The starting design was a nanobody directed at a PqqD family protein from Nocardioides. All structures and changes in binding came from computational prediction and scoring, not from experiment.

Target sequence: MTTYAIADDIAWVSREELDAGGLPVAYVAPLPHGPAVVLEGSACLVWLLVAQGGTLEEIVEEAAELAGLAPSEVAADVEVLLTDLVAMGVVRTQ

Starting nanobody: QVQLVESGGGLVQVGGSLRLSCVVSGSTYLLYDMGWYRQAPGKRREMVADIDFAGITNYAGSVKGRFTISRDNAKKTSYLQMNNVKPEDTGVYYCRLLMLYTYWGQGTQVTVSS

Here is the predicted structure of the unmutated complex.
């Protein structure tokens, strides 16, 4: 079964716990010289869920629970976000 | 291809009210965030309000208690209710949609007259 996790050699930090204003944000950079990516809002949410590792279904269920929505309502959104993050090289499948 | 169309801008008297709308079209889903930014002549574009996919809101200090952001997911629309407007609220208001990428509308002018 396919799982998603943060790719090797990725540095990142999130600031949602330190910032009462604005959407949550994570700063993600492939080491040593990759271009930095800024993930805000729902993209930051999905990133933090991927940091725990998991299958698409597990990530969708957690995202839905946090959003107060049904898994079916967000599944396509999560899949698109994960696909893009994999294409950017910051998330890997295993 | 996502498109954002703002409406509802115009002239409003000091102390008055105005409601801005932003309609999202194209391939959109529910797991996105929306916001409103504004830019006065000669100033930087600044955040006014954000609303995430779950409905949690955040406001610039200058508009707290006067402006309310909301969203209607069935209509793919965000609203900015502007009450008790002040001259410093004058500017071009831009709708922002955020998923992985940020999308901006064309802007709608709000002018507060005395």
């Amino acid at each position: 079964m396919t799982t998603y996790a943060i790719a090797d050699d990725i540095a990142w930090v999130s600031r949602e716990e330190l910032d009462a204003g604005g959407l949550p944000v994570a700063y993600v950079a492939p080491l040593p010289h990759g271009p930095a990516v800024v993930l805000e809002g729902s993209a930051c949410l999905v990133w933090l869920l991927v940091a725990q590792g998991g299958t698409l279904e597990e990530i969708v269920e957690e995202a839905a629970e946090l959003a107060g929505l049904a898994p079916s309502e967000v599944a396509a959104d999560v899949e698109v976000l994960l696909t893009d993050l994999v294409a950017m090289g910051v998330v890997r499948t295993q | 291809q996502v498109q954002l169309v703002e409406s509802g801008g115009g002239l409003v008297q000091v102390g008055g009210s105005l409601r801005l709308s932003c309609v999202v079209s194209g391939s959109t889903y529910l797991l996105y965030d929306m916001g409103w930014y504004r830019q006065a002549p000669g100033k930087r574009r600044e955040m006014v309000a954000d609303i995430d996919f779950a409905g949690i809101t955040n406001y610039a200090g200058s508009v707290k208690g006067r402006f309310t952001i909301s969203r209607d997911n069935a209509k793919k629309t965000s609203y900015l209710q502007m009450n008790n407007v002040k001259p410093e609220d004058t500017g071009v208001y831009y709708c922002r949609l955020l998923m992985l990428y940020t999308y901006w509308g064309q802007g709608t002018q709000v002018t507060v007259s005395s």

Residues were numbered sequentially along each chain, not by an antibody scheme. In the binder's CDR1, Tyr29, Leu30 and Leu31 gathered around the target helix bearing Asp77, while Asp33 hydrogen-bonded to target Ser42. In CDR2, Phe53 lay against target Ser42, Leu45 and Ala67, and Asn58 met a glycine-rich loop. CDR3 reached target Asp77, Leu81 and Asp84, and its Arg96 formed a salt bridge with target Glu40.

## Mutant 1

Leu100→Thr replaced a CDR3 residue that rested on target Asp84. Predicted binding was essentially unchanged, and the start remained the baseline. Threonine hydrogen-bonded to target Asp84 and touched Met88, perhaps only making up for the nonpolar surface given up.

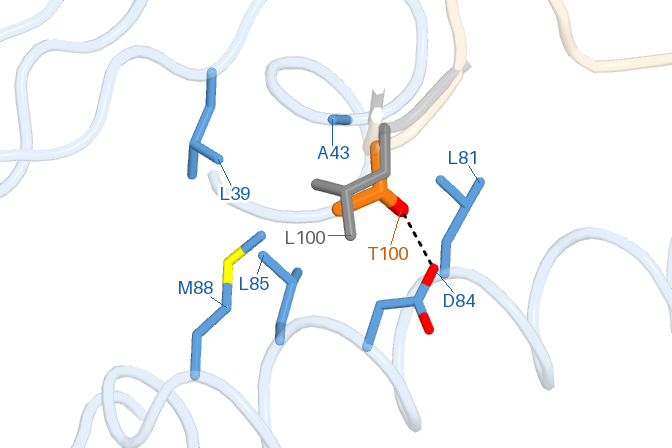
Leu100→Thr, with the old side chain gray, the new one orange, and target residues including Asp84 and Met88 blue. Here and below, any dashes link polar atoms that lie close in one sampled model; a bond that most other predictions lack is treated as absent in the text.

## Mutant 2

Asn58→Ser shortened the CDR2 side chain lying against target Gly21 and Gly22. Predicted affinity rose, and this became the baseline. Serine hydrogen-bonded to the target's Gly21 backbone and touched Gly22 and Leu23. The nanobody also shifted, gaining backbone hydrogen bonds from Tyr32 and Asp33 to target Ser42 while losing that from Leu31 and the Arg96 salt bridge. The benefit may have come from this reseating.

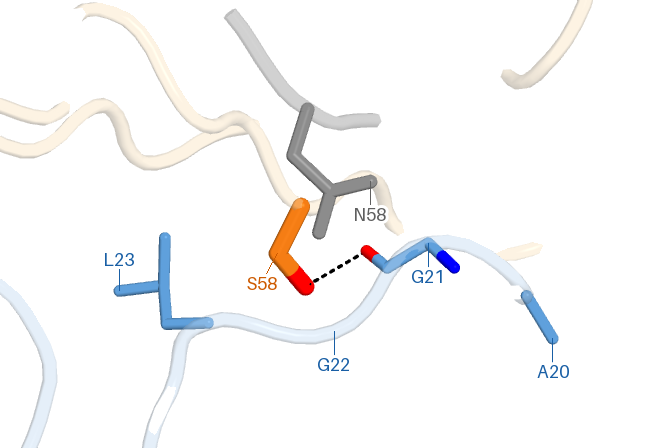
Asn58→Ser beside target Gly21, Gly22 and Leu23.

## Mutant 3

Tyr29→Leu removed a CDR1 ring that lay on target Asp77 and Val80. The mutant was inferior by the score. Leucine touched target Ala76 and Asp77 but missed Val80, and several other contacts reverted to the starting pattern. The longer ring probably covered this helix better.

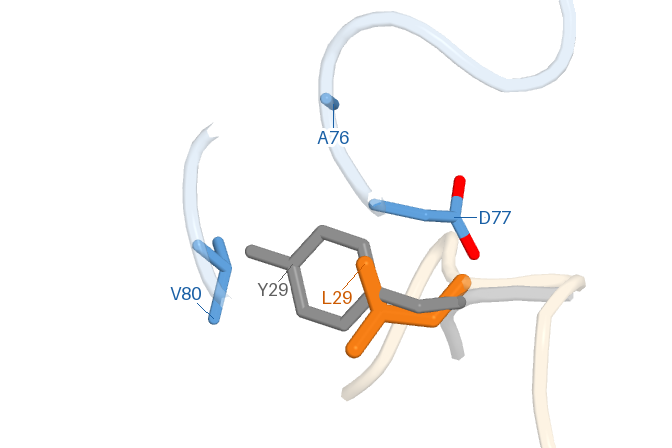
Tyr29→Leu near target Ala76, Asp77 and Val80.

## Mutant 4

Leu30→Phe in CDR1 came with Arg96→Thr and Met99→Phe in CDR3. The Leu30 backbone had bonded to target Asp77, Arg96 no longer had a stable partner, and Met99 had touched target Ser42, Ala43 and Leu81. Predicted binding improved, and all three entered the baseline.

Phe30 kept the backbone bond and added target Leu69 and Glu73, Phe99 lay on target Val80 and Leu81, and Thr96 made no lasting contact. The rings plausibly covered more hydrophobic surface, though no substitution could be credited alone.

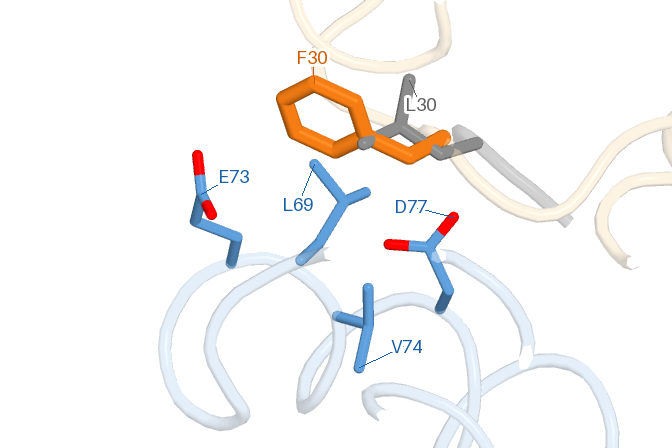
Leu30→Phe among target Leu69, Glu73, Val74 and Asp77.

## Mutant 5

Ser58→Asn restored the original residue where serine touched target Gly22 and Leu23. Predicted affinity fell. Asparagine touched the same pair, so the contacts did not explain the preference for serine, although it agreed with mutant 2.

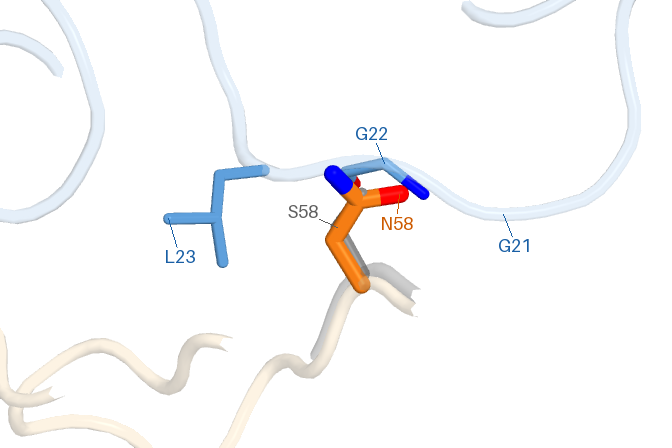
Ser58→Asn beside target Gly21, Gly22 and Leu23.

## Mutant 6

Ile51→Thr altered a CDR2 residue that only grazed target Leu23. The result was a predicted gain and a new baseline. Threonine was just as peripheral, but binder Asp52 traded target Leu23 for Ser42, and binder Phe53 reached target Ala63. The effect was probably indirect, through the way CDR2 settled.

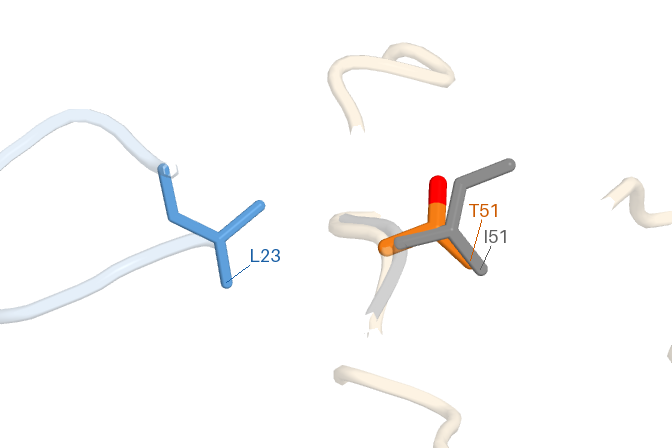
Ile51→Thr with target Leu23.

## Mutant 7

Thr51→Arg put a long, charged side chain at that same position on the fringe of target Leu23. Predicted affinity fell sharply. Arginine found no consistent partner, binder Tyr29 lost target Ala76 and Val80, and binder Tyr32 lost its bond to target Ser42. The added bulk or charge may have disturbed how the loops sat.

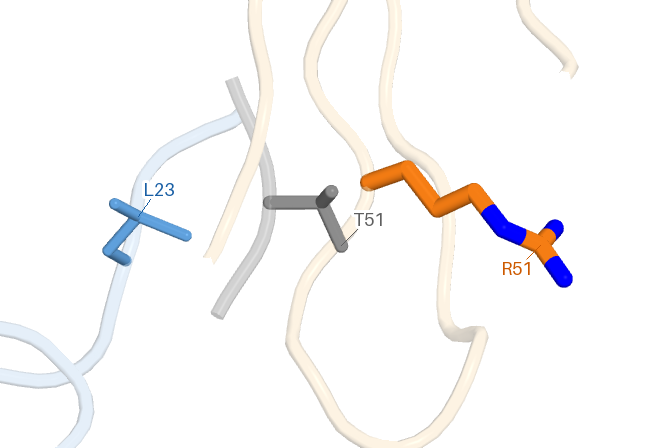
Thr51→Arg with target Leu23.

## Mutant 8

Phe30→Val, Tyr32→Trp and Phe99→Leu were combined. Phe30 had touched target Leu69 and Glu73, the Tyr32 backbone had bonded to target Ser42, and Phe99 had covered target Asp77, Val80 and Leu81. Predicted binding was reduced. Val30 lost Glu73, Trp32 merely brushed Ser42, and Leu99 moved to Ser42, Ala43 and Leu81. Binder Tyr29 also left the Asp77 helix, suggesting poorer coverage there, though the substitutions could not be separated.

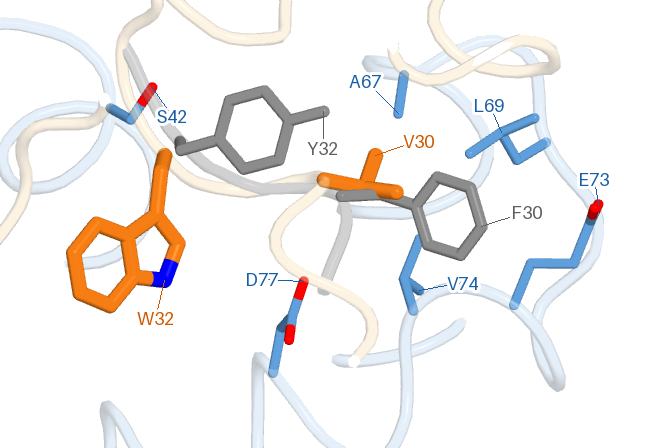
Phe30→Val and Tyr32→Trp with target Ser42, Leu69, Glu73 and Asp77.

## Mutant 9

Phe99→Tyr added a hydroxyl to the ring lying on target Asp77, Val80 and Leu81. This brought a predicted loss. Tyrosine kept only Leu81, probably because its polar tip was hard to accommodate on this largely hydrophobic patch.

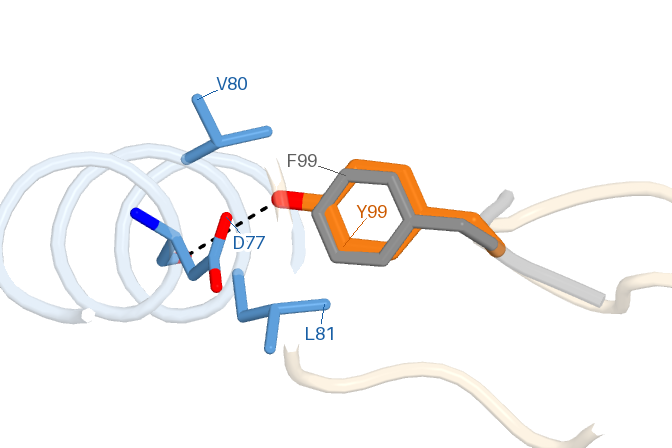
Phe99→Tyr near target Asp77, Val80 and Leu81.

## Mutant 10

Tyr29→Phe, Asp52→Asn and Phe99→Met changed one residue in each CDR. Tyr29 and Phe99 had both rested on the target's Asp77 helix, and Asp52 on target Gly41, Ser42 and Leu45. The mutant was far inferior by the score. Phe29 scarcely reached Asp77, Met99 lost Val80, and Asn52 moved to target Leu23. Binder Tyr32 and Phe53 lost their backbone bonds to Ser42, so the cost was perhaps spread across the interface.

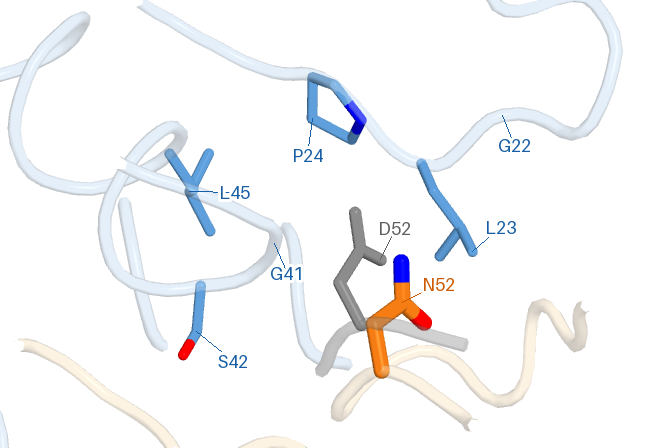
Asp52→Asn with target Leu23, Gly41, Ser42 and Leu45.

## Mutant 11

Leu31→Tyr enlarged a CDR1 residue that nestled against target Val74 and Asp77 and bonded to the latter through its backbone. The predicted loss was large. The nanobody could no longer be placed reliably, leaving no contacts to interpret. Tyrosine may have been too bulky or polar for leucine's niche.

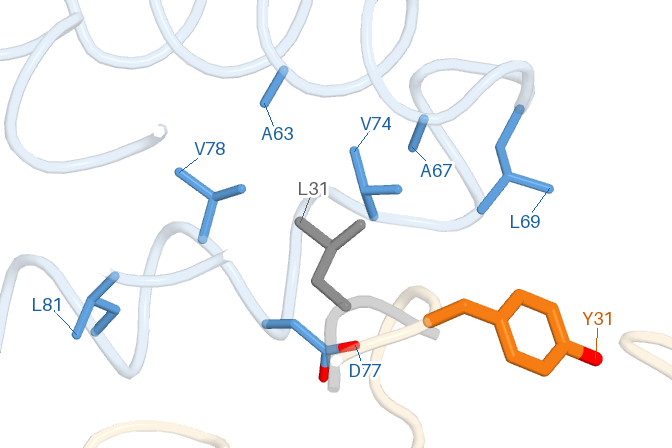
Leu31→Tyr with target Val74, Asp77, Val78 and Leu81.

## Mutant 12

Asp52→Asn, now alone, removed the charge beside target Gly41, Ser42 and Leu45. Predicted affinity fell. Asparagine kept only Leu45, and binder Asp33 lost its hydrogen bonds to target Ser42. Because Ser42 began a helix, and helix amino ends often favor negative charge, the carboxylate may have helped anchor this region.

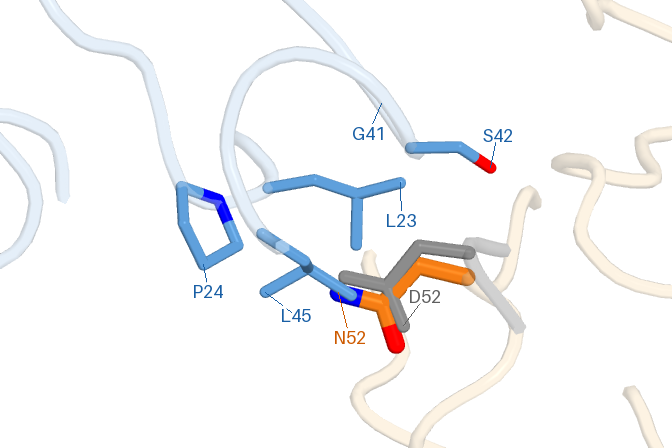
Asp52→Asn near target Gly41, Ser42 and Leu45.

## Mutant 13

Phe30→Trp widened the ring touching target Leu69 and Glu73. Predicted binding was greatly reduced. Tryptophan retained Leu69 and the backbone bond to target Asp77 but lost Glu73, and binder Tyr29 and Tyr32 lost contacts too. The larger ring probably displaced CDR1.

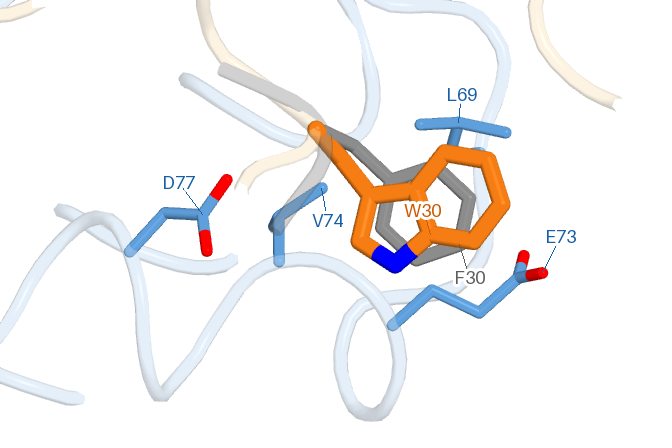
Phe30→Trp among target Leu69, Glu73, Val74 and Asp77.

## Mutant 14

Tyr29→Arg, Asp33→Ser and Phe53→Ser were made together. Tyr29 had lain on the target's Asp77 helix, Asp33 had hydrogen-bonded to target Ser42, and Phe53 had sat among target Leu45, Val46, Ala63, Leu66 and Ala67. Predicted affinity fell steeply, and no dependable binding arrangement emerged. Removing hydrophobic packing and a polar anchor at once was the likely cause, with the individual shares unknown.

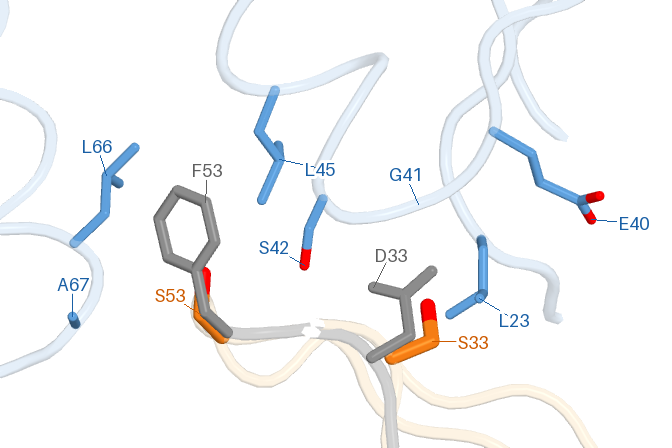
Phe53→Ser and Asp33→Ser laid onto the baseline's pose, with target Ser42, Leu45, Leu66 and Ala67.

## Mutant 15

Phe99→Ser exchanged the ring on target Asp77, Val80 and Leu81 for a small polar group. A large predicted loss followed. Serine made no persistent contact with the target. Together with the tyrosine result, this suggested a need for both size and nonpolar character.

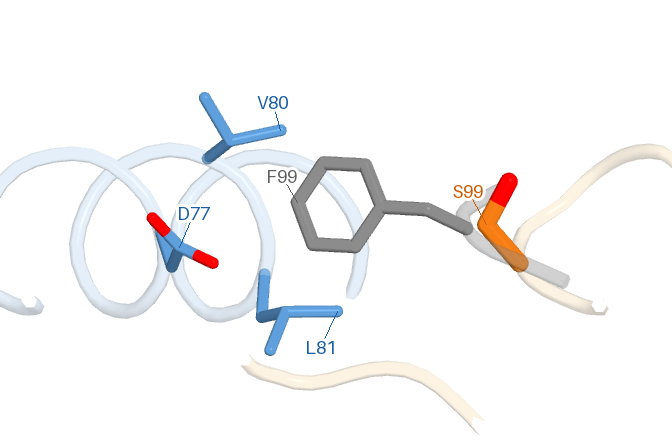
Phe99→Ser with target Asp77, Val80 and Leu81.

## Mutant 16

Asp52→Leu made the residue beside target Gly41, Ser42 and Leu45 hydrophobic. By the score, it was far inferior to the baseline. Leucine instead touched target Leu23 and Pro24, while binder Tyr29 and Tyr32 lost contacts. Asparagine had cost less, suggesting that polarity mattered as well as charge.

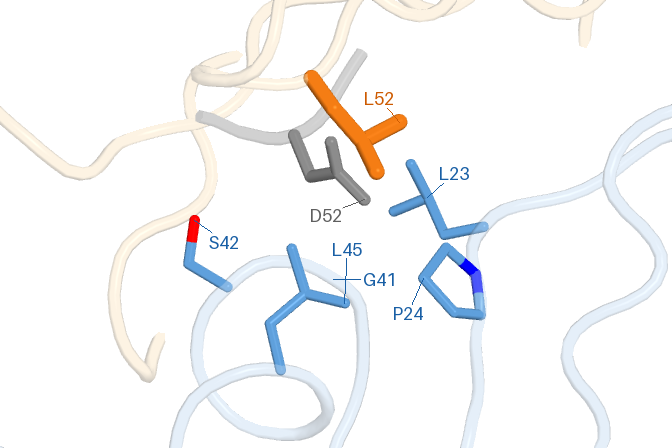
Asp52→Leu with target Leu23, Pro24, Gly41, Ser42 and Leu45.

## Mutant 17

Ser58→Arg lengthened the side chain against target Gly22 and Leu23. Predicted affinity stayed about level, and serine was retained. Arginine kept both contacts and formed a salt bridge with target Glu40, while binder Asp50 lost target Leu23. The cost of desolvating and ordering arginine may have offset the new ion pair.

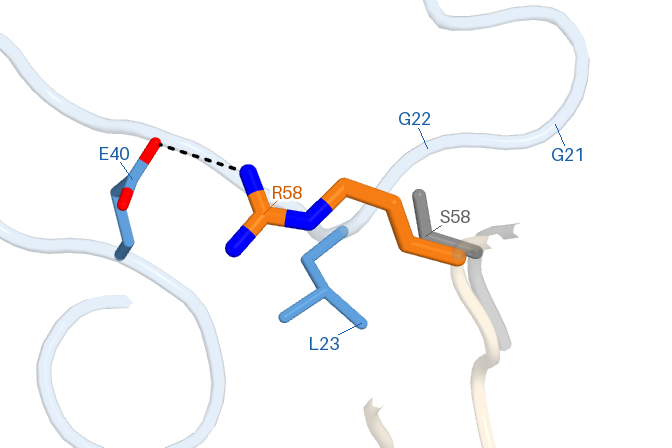
Ser58→Arg with target Gly22, Leu23 and Glu40.

## The resulting design

Mutant 6 was the best overall and far superior to the start by the score. It carried Leu30→Phe, Ile51→Thr, Asn58→Ser, Arg96→Thr and Met99→Phe.

Final nanobody: QVQLVESGGGLVQVGGSLRLSCVVSGSTYFLYDMGWYRQAPGKRREMVADTDFAGITSYAGSVKGRFTISRDNAKKTSYLQMNNVKPEDTGVYYCTLLFLYTYWGQGTQVTVSS

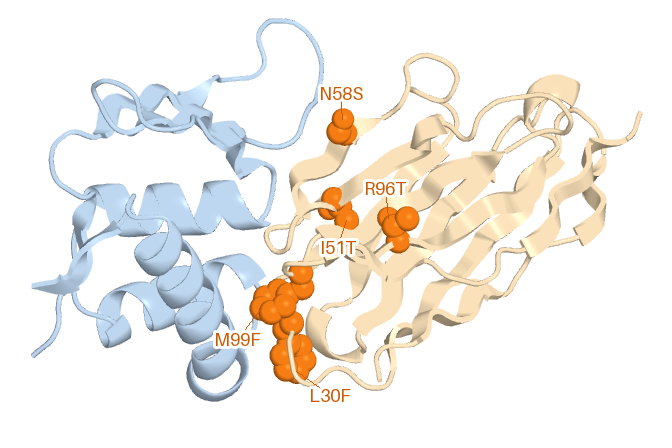
The final complex, with the target pale blue, the binder pale orange, and side chains differing from the start as orange spheres.

Along the target's Asp77 helix, the predictions favored closely fitted aromatic and hydrophobic binder residues: Tyr29, Phe30, Leu31 and Phe99, with the backbones at 30 and 31 bonded to Asp77. Around target Ser42 they favored aspartate at binder position 52. Binder Asp33 supplied hydrogen bonds there and Phe53 filled the adjoining hydrophobic patch, although neither was varied alone. Threonine was preferred at binder position 51, apparently as indirect support, and serine or arginine over asparagine at 58. Position 100 accepted leucine or threonine.

The predictions disfavored extra bulk in the binder (Trp30, Tyr31, Arg51), leucine at 29, neutral replacements at 52 and hydroxyl-bearing side chains at 99. An added hydrogen bond or salt bridge at the edge brought no clear predicted gain. What they favored was keeping the packing on the target's Asp77 helix and the hydrogen bonds to its Ser42 intact together.